# Mutating a nanobody against a bacterial DUF59 protein

The target is a bacterial protein containing a DUF59 domain.

Target sequence: MVTEEKVKEAVAQVIDPEIRLNVVDLGFIYGIEVEEGNVDIKMTLTTRGCPLHQLLSKQVEEVVHSIEGVKSVKVNLVWDPPWSPKMMTDSAKKFLGFRDDMMEE

Starting nanobody: QVQLQESGGGLVQAGGSLRLSCAASGNVSGIDYMGWYRQAPGKEREFVAGIASRNTNYADSVKGRFTISRDNAKNTVYLQMNSLKPEDTAVYYCAALRFLEARLYWGQGTQVTVSS

Modelled complex:
Amino acid sequence: MVTEEKVKEAVAQVIDPEIRLNVVDLGFIYGIEVEEGNVDIKMTLTTRGCPLHQLLSKQVEEVVHSIEGVKSVKVNLVWDPPWSPKMMTDSAKKFLGFRDDMMEE
Amino acid sequence: QVQLQESGGGLVQAGGSLRLSCAASGNVSGIDYMGWYRQAPGKEREFVAGIASRNTNYADSVKGRFTISRDNAKNTVYLQMNSLKPEDTAVYYCAALRFLEARLYWGQGTQVTVSS
Repeated sequence: MVTEEKVKEAVAQVIDPEIRLNVVDLGFIYGIEVEEGNVDIKMTLTTRGCPLHQLLSKQVEEVVHSIEGVKSVKVNLVWDPPWSPKMMTDSAKKFLGFRDDMMEE
Repeated sequence: QVQLQESGGGLVQAGGSLRLSCAASGNVSGIDYMGWYRQAPGKEREFVAGIASRNTNYADSVKGRFTISRDNAKNTVYLQMNSLKPEDTAVYYCAALRFLEARLYWGQGTQVTVSS
């Protein structure tokens, strides 16, 4: 029995090797849909064409495929809305010492 | 690639002051956030102070004693540390974050030792 919550837990194992925070904490996961073991993930990265994109999206696919009951995984890279540091989780912001009011609007 | 070089660490008596510097070089355009972090022996690295375009932030343990500032012309961030305590003893690391890449760059660290 595959749930959105289990998928999110698995995806949180994927670490951006440069910033050393997981892709969920970084705010890279825009959506997770689960239908009878078929998983669709909307994922962003900060810029198009970055070589790290293929590595991270493939790692997301792999960890989700390892969940018992998953039949298929589709990872869709999207850039709308554009990523912003405000999308990071509270945990990630605390680790960095970042507050949303530190940036220009 | 961004290179960060910290300087200004050393040995100082409790109650004293030090000023740390972190100079950024290489591809420095688009650095949005810079911060200071510290790691004491046997402890995890912790946030000390951060600065971005609009504002600063400080860990509670250093508020009122430490001041972060930036010289944009030199791509350099400073940490003025006043009223130093033995518990401030740590390796201090500078970090820079470029939001466009979601990329965090670290310096090699500078030792600060506060004797009682």

The site combines target loop residues, including Glu18, Ile19, Phe28, Thr46, Trp83 and Gly97 to Arg99, with helical ones such as Pro85, Leu96, Met102 and Met103. Numbering runs sequentially along each chain and follows no antibody scheme.

Every structure and binding outcome here comes from computation, not measurement. Each design mutates the parent, the best nanobody so far, and only an improvement replaces it.

## Design 1: F99Y/L100S/L104R

In the binder's CDR3, Phe99 rests against target Pro85, Phe98 and Met103, Leu100 grazes target Thr47, and Leu104 touches target Ile19. Is F99Y/L100S/L104R predicted to be deleterious to binding?

Yes, severely. No reliable binding mode emerges. A charge beside the target's nonpolar Ile19 may be costly, though the mutations cannot be separated.

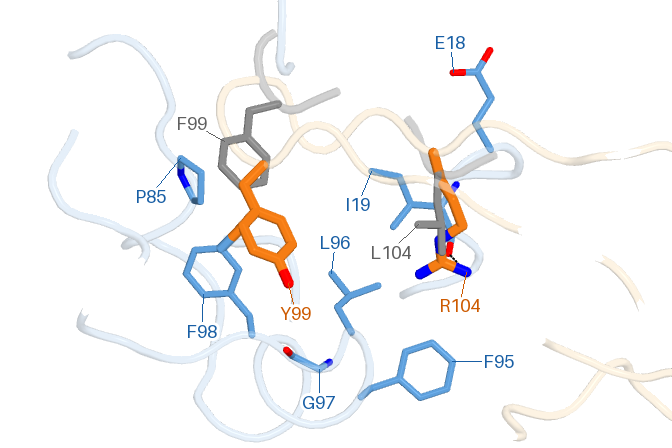
F99Y and L104R near target Ile19, Pro85 and Phe98, with old side chains gray, new ones orange and target residues blue. In every panel, a dashed line is a polar contact in that particular model; the text follows the consensus of the predictions, so the two can differ.

## Design 2: Y33T/A102Q

Tyr33 in CDR1 hydrogen-bonds to the target backbone at Leu96 and Gly97 and contacts its Phe98 and Met102. Ala102 in CDR3 sits against target Phe28 and Trp83. Should Y33T/A102Q be considered a predicted downgrade?

Yes, a large one, and the nanobody cannot be placed with confidence. Threonine may leave a gap where the ring lay, or glutamine may crowd the target's aromatics.

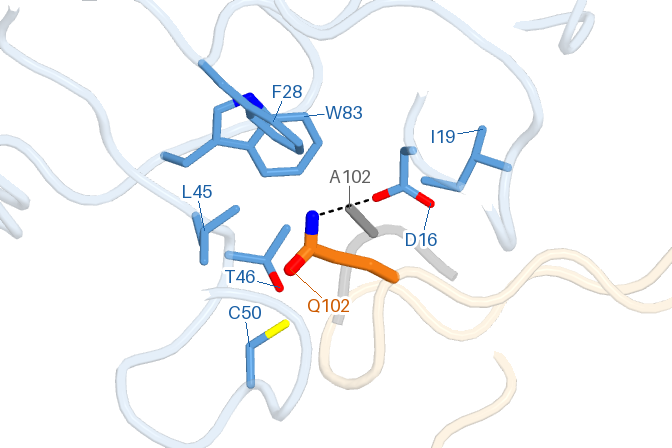
A102Q near target Phe28, Thr46 and Trp83.

## Design 3: R103F/L104V

In CDR3, Arg103 forms a salt bridge with target Glu18, while Leu104 meets target Ile19. Does R103F/L104V represent an improvement in predicted binding?

No, a regression, with no dependable model of the complex. Phenylalanine cannot pair with a negative charge and valine has less reach, so either could be responsible.

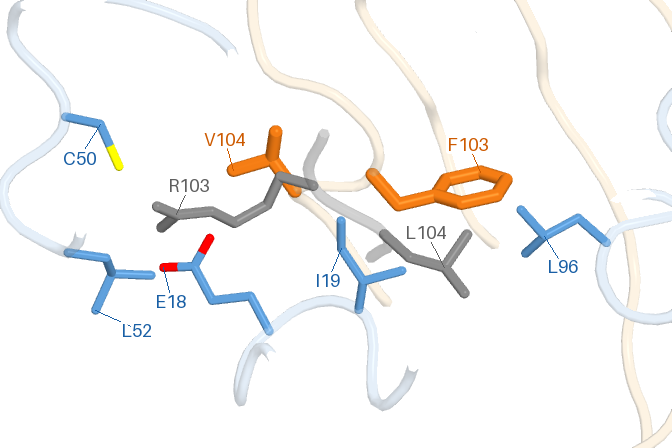
R103F and L104V near target Glu18 and Ile19.

## Design 4: R54K/E101L

Arg54 in CDR2 makes a backbone-to-backbone hydrogen bond with target Met102 and also touches its Met103. The backbone of CDR3 Glu101 bonds to target Thr46. Is R54K/E101L expected to impair binding?

No, it is left about intact. Both bonds survive, and Lys54 now touches target Met102 and Glu104. Bonds made through the backbone probably allow some freedom of side chain.

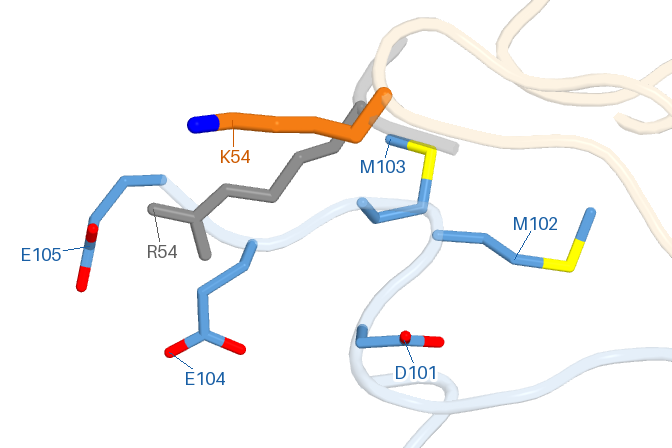
R54K near target Met102, Met103 and Glu104.

## Design 5: Y33F/N55K/L100A

Tyr33 in CDR1 bonds to the target backbone at Leu96 and Gly97, Asn55 in CDR2 leans on target Met102, and Leu100 in CDR3 skims target Thr47. Does Y33F/N55K/L100A reduce the modelled hold on the target?

No, the hold becomes firmer, and this is the new parent. Phe33 gives up the hydrogen bonds but lies against target Gly97, Phe98 and Met102, while Ala100 makes only faint contact. Lys55 bonds to the backbone of target Asp101 and forms a salt bridge with its Glu104, although binder Ser53 and Arg54 lose their hydrogen bonds to the target. A positive charge plausibly suits this acidic stretch, but no mutation can be credited alone.

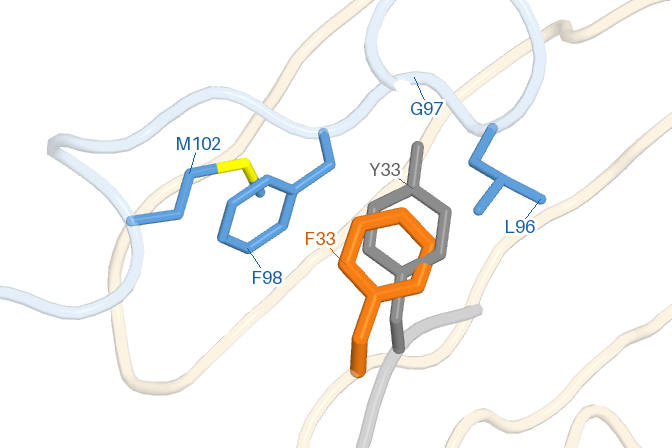
Y33F near target Gly97, Phe98 and Met102.

## Design 6: N57R

Asn57 in CDR2 hydrogen-bonds to target Arg99 and the backbone of target Gly97, and touches target Met102. Is N57R deleterious to predicted binding?

Yes, strongly. Arg57 gains a salt bridge with target Asp101, but loses the asparagine's hydrogen bonds and brings positive charge close to target Arg99. Binder Thr56 also loses its bond to that residue. Repulsion and lost bonds apparently outweigh the new pairing.

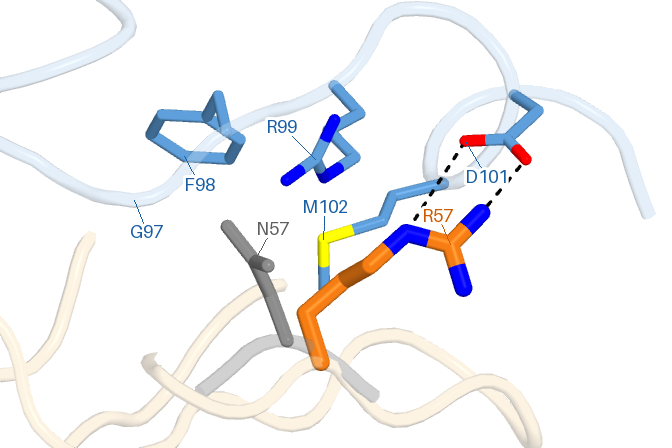
N57R near target Gly97, Arg99 and Asp101.

## Design 7: L104M

Leu104 in CDR3 contacts target Ile19. Should L104M be considered a downgrade in predicted binding?

No, an upgrade, and it is carried forward. Met104 keeps that contact and also reaches target Leu96. Its longer, flexible, nonpolar side chain probably fits better between the two.

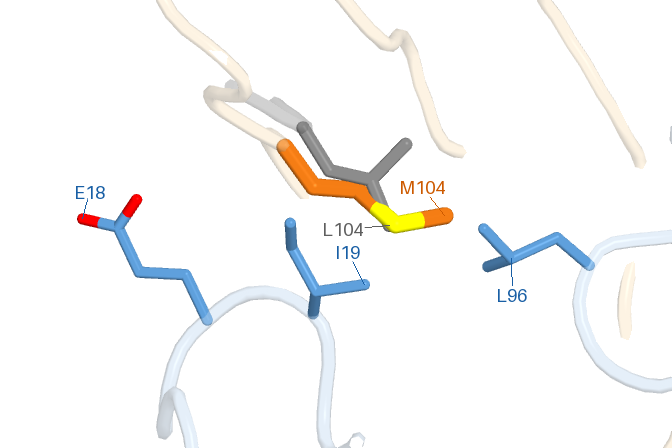
L104M near target Ile19 and Leu96.

## Design 8: G50N/E101D

Gly50 in CDR2 only brushes target Met102, and CDR3 Glu101 bonds through its backbone to target Thr46. Is G50N/E101D predicted to improve binding?

No, it is a major regression. Asn50 bonds to the target backbone at Leu96 and Gly97, but Asp101 loses the bond to target Thr46, and binder Ala102 leaves target Phe28. The new hydrogen bonds may come at the expense of fit elsewhere.

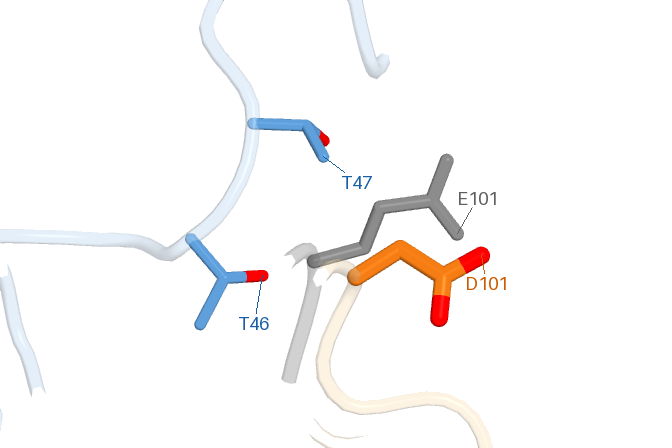
E101D near target Thr46 and Thr47.

## Design 9: N57R

In the parent that now carries Met104, Asn57 still bonds to target Gly97 and Arg99. Does N57R impair computed binding in this setting?

Yes, badly. Arg57 again sits near the like charge of target Arg99, this time without a salt bridge, and the hydrogen bonds from binder positions 56 and 57 vanish. The repeat suggests that arginine is poorly matched to this spot.

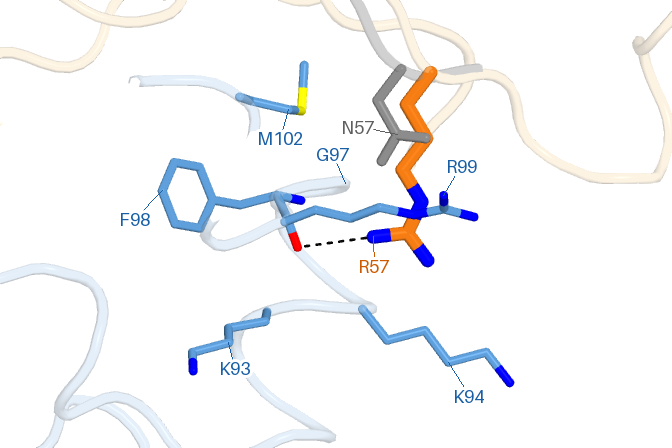
N57R near target Gly97, Arg99 and Met102.

## Design 10: F99W

Phe99 in CDR3 nestles against target Pro85, Phe98 and Met103. Does F99W loosen the predicted hold on the target?

No, the hold is essentially unaffected, and the parent stays. Trp99 meets the same residues, so this nonpolar patch seems to accept a larger ring without rewarding it.

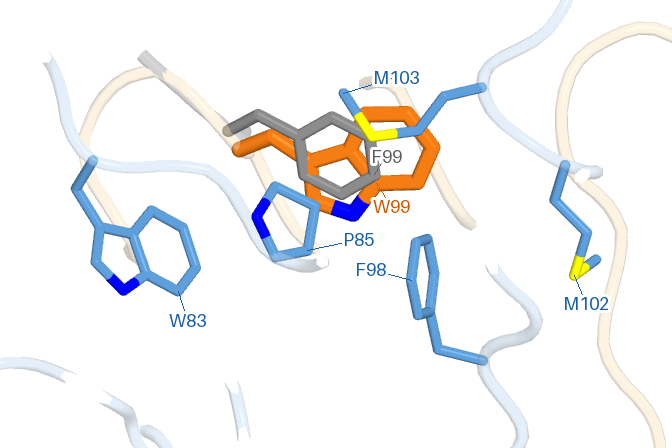
F99W near target Pro85, Phe98 and Met103.

## Design 11: F33Y/F99G

In this parent, CDR1 Phe33 touches target Gly97 and Met102, and CDR3 Phe99 covers target Pro85, Phe98 and Met103. Is F33Y/F99G expected to be deleterious to binding?

Yes, it is. Tyr33 recovers its hydrogen bonds to the target backbone, but Gly99 scarcely reaches the patch the ring covered. That lost packing is the likelier cause, though it is not isolated.

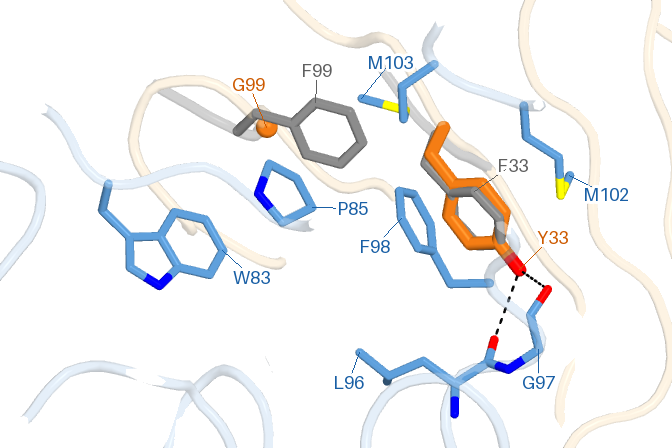
F33Y and F99G near target Pro85, Gly97, Phe98 and Met103.

## Design 12: T56Q/F99Y

Thr56 in CDR2 bonds through its backbone to target Arg99, and CDR3 Phe99 meets target Pro85, Phe98 and Met103. Should T56Q/F99Y count as a predicted downgrade?

No, it is essentially a lateral move. Gln56 keeps the backbone bond and Tyr99 keeps the ring's contacts. This suggests that L100S or L104R was the greater problem in design 1.

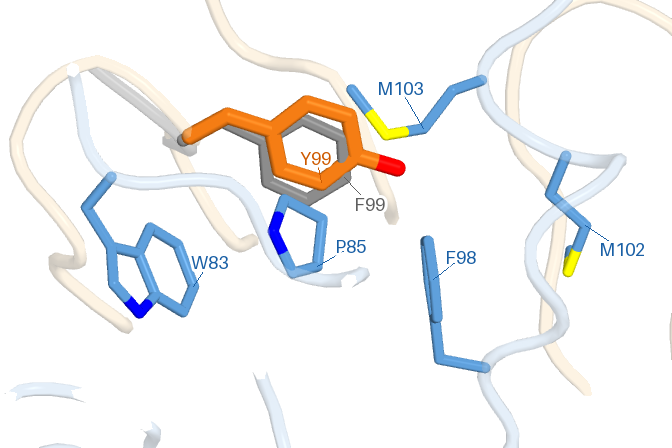
F99Y near target Pro85, Phe98 and Met103.

## Design 13: I51F/A52F/T56M

In CDR2, Ile51 grazes target Met102, Ala52 sits against it, and Thr56 bonds to target Arg99. Does I51F/A52F/T56M represent an improvement in modelled binding?

No, a steep regression. Met56 retains the backbone bond, Phe51 makes no lasting contact, and Phe52 meets target Phe98 and Met102. The nanobody shifts, taking its Phe33 off target Met102 and moving its Tyr37 hydrogen bond from target Leu96 to Phe95. The added bulk probably pries the partners out of position.

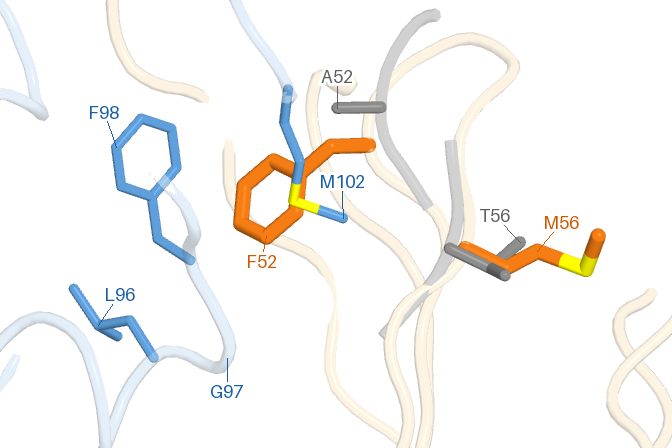
A52F and T56M near target Phe98 and Met102.

## Design 14: N57Y/F99V/A102T

Asn57 in CDR2 bonds to target Gly97 and Arg99. In CDR3, Phe99 covers the patch around target Phe98, and Ala102 touches target Phe28, Thr46 and Trp83. Is N57Y/F99V/A102T predicted to impair binding?

Yes, greatly, and no convincing complex appears. A compact hydrogen bonder, a ring and a small side chain are all replaced together, so the blame cannot be assigned.

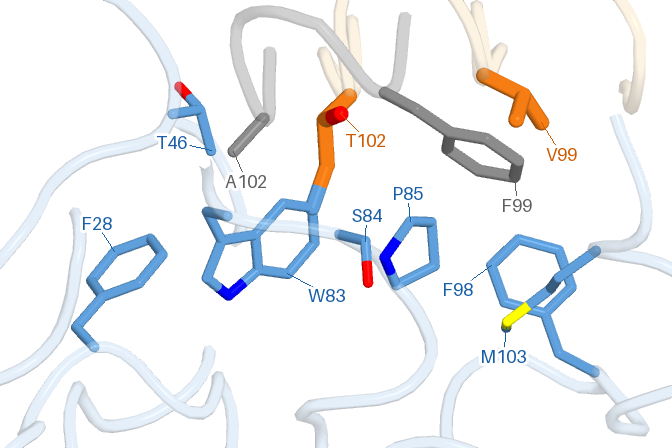
F99V and A102T near target Phe28, Trp83 and Phe98.

## Design 15: F33W/M104Y

Phe33 in CDR1 contacts target Gly97 and Met102, while Met104 in CDR3 spans target Ile19 and Leu96. Does F33W/M104Y weaken the predicted hold?

Yes, the hold is much reduced. Trp33 touches target Phe98 and Met102, and Tyr104 adds target Phe98 to the methionine's partners. These contacts do not explain the decline, though crowding is possible.

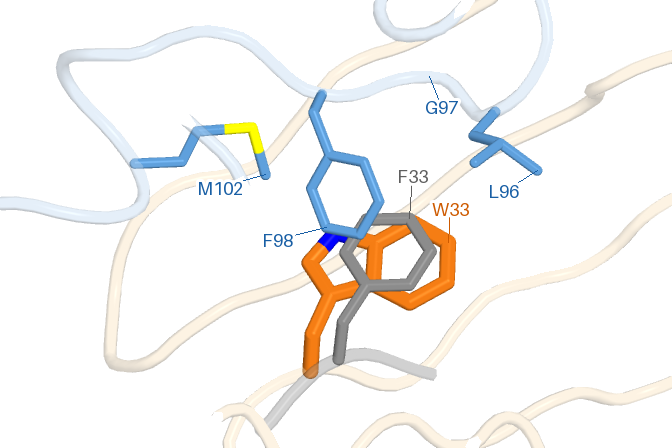
F33W near target Gly97, Phe98 and Met102.

## Design 16: G50P/T56D/R103A

In CDR2, Gly50 skims target Met102 and Thr56 bonds to target Arg99. Arg103 in CDR3 pairs with target Glu18. Is G50P/T56D/R103A deleterious to computed binding?

Yes, severely, leaving the nanobody's placement uncertain. Alanine cannot form the salt bridge, and proline may distort the binder's backbone, but neither effect is isolated.

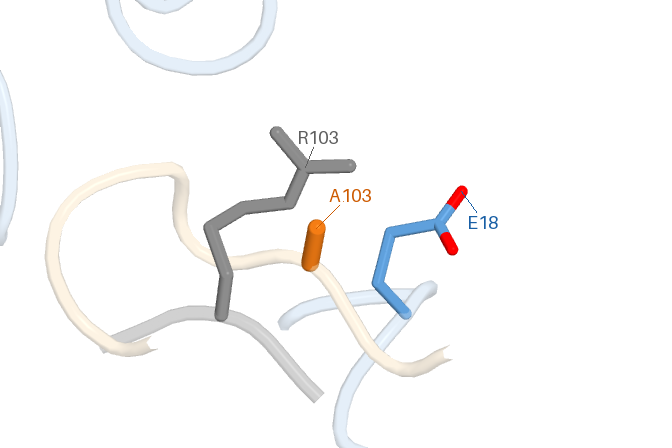
R103A near target Glu18.

## Design 17: K55I/N57T/F99I

In CDR2, Lys55 engages target Asp101 and Glu104, and Asn57 bonds to target Gly97 and Arg99. Phe99 in CDR3 lies by target Phe98. Should K55I/N57T/F99I be considered a predicted downgrade?

Yes, a large one, without a trustworthy binding mode. Losing the charge, the amide or the ring could each contribute.

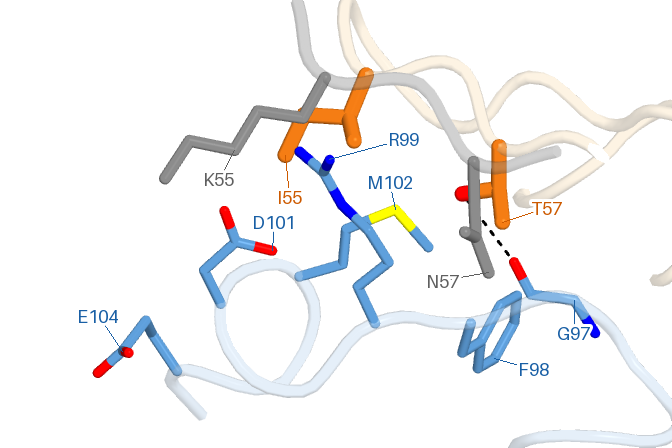
K55I and N57T near target Arg99, Asp101 and Glu104.

## Design 18: V28I

Val28 in CDR1 has no consistent contact with the target. Does V28I improve predicted binding?

No, it is neither better nor worse. Ile28 also stays clear of the target, which probably explains why this conservative mutation matters so little.

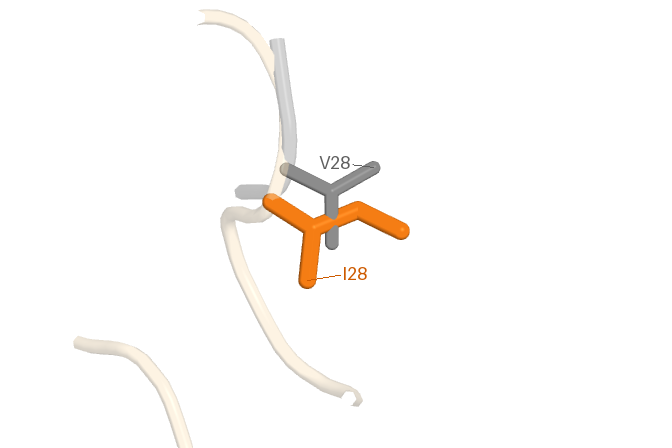
V28I, with no target residue close enough to draw.

## Design 19: L97F/E101T

In CDR3, Leu97 makes no persistent target contact, and the backbone of Glu101 bonds to target Thr46. Is L97F/E101T expected to impair binding?

No, it improves binding, and both mutations are kept. Phe97 reaches target Ile19, Trp83 and Phe98, while Thr101 preserves the backbone bond. Binder Lys55 loses its backbone bond to target Asp101 and its salt bridge with target Glu104. Filling a nonpolar gap with a ring is the likely benefit, although threonine may contribute.

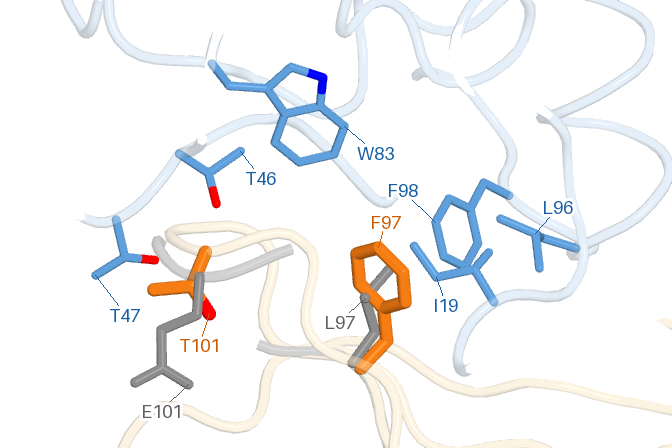
L97F and E101T near target Ile19, Thr46, Trp83 and Phe98.

## What this target wants from a binder

The best nanobody is design 19, carrying Y33F/N55K/L97F/L100A/E101T/L104M. It is predicted to bind far better than the start, with a confidently modelled interface.

Final nanobody: QVQLQESGGGLVQAGGSLRLSCAASGNVSGIDFMGWYRQAPGKEREFVAGIASRKTNYADSVKGRFTISRDNAKNTVYLQMNSLKPEDTAVYYCAAFRFATARMYWGQGTQVTVSS

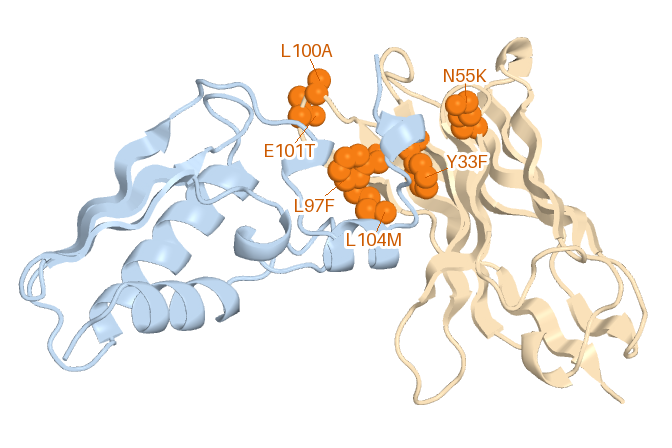
The final complex, with the target pale blue, the binder pale orange and side chains that differ from the start as orange spheres.

The predictions favor well-fitted nonpolar side chains. Binder Phe33 covers target Phe98 and Met102, Phe97 meets target Ile19, Trp83 and Phe98, and Met104 spans target Ile19 and Leu96. Binder position 99 appears to want an aromatic ring, with phenylalanine, tyrosine and tryptophan faring alike. Framework Tyr37 and Phe47 add contacts with target Leu96.

Among polar residues, they favor keeping binder Asn57 bonded to target Gly97 and Arg103 paired with target Glu18. Binder Lys55 faces the acidic stretch, forming a salt bridge with target Asp101 in the final model. Binder positions 56 and 101 bond through their backbones and accept some variety.

The clearest thing to avoid is arginine at binder position 57, beside the target's Arg99. More tentatively, since these mutations came in combinations, the predictions disfavor enlarging binder Gly50, Ala52 or Ala102, removing the ring at 99, or pairing tryptophan at 33 with tyrosine at 104.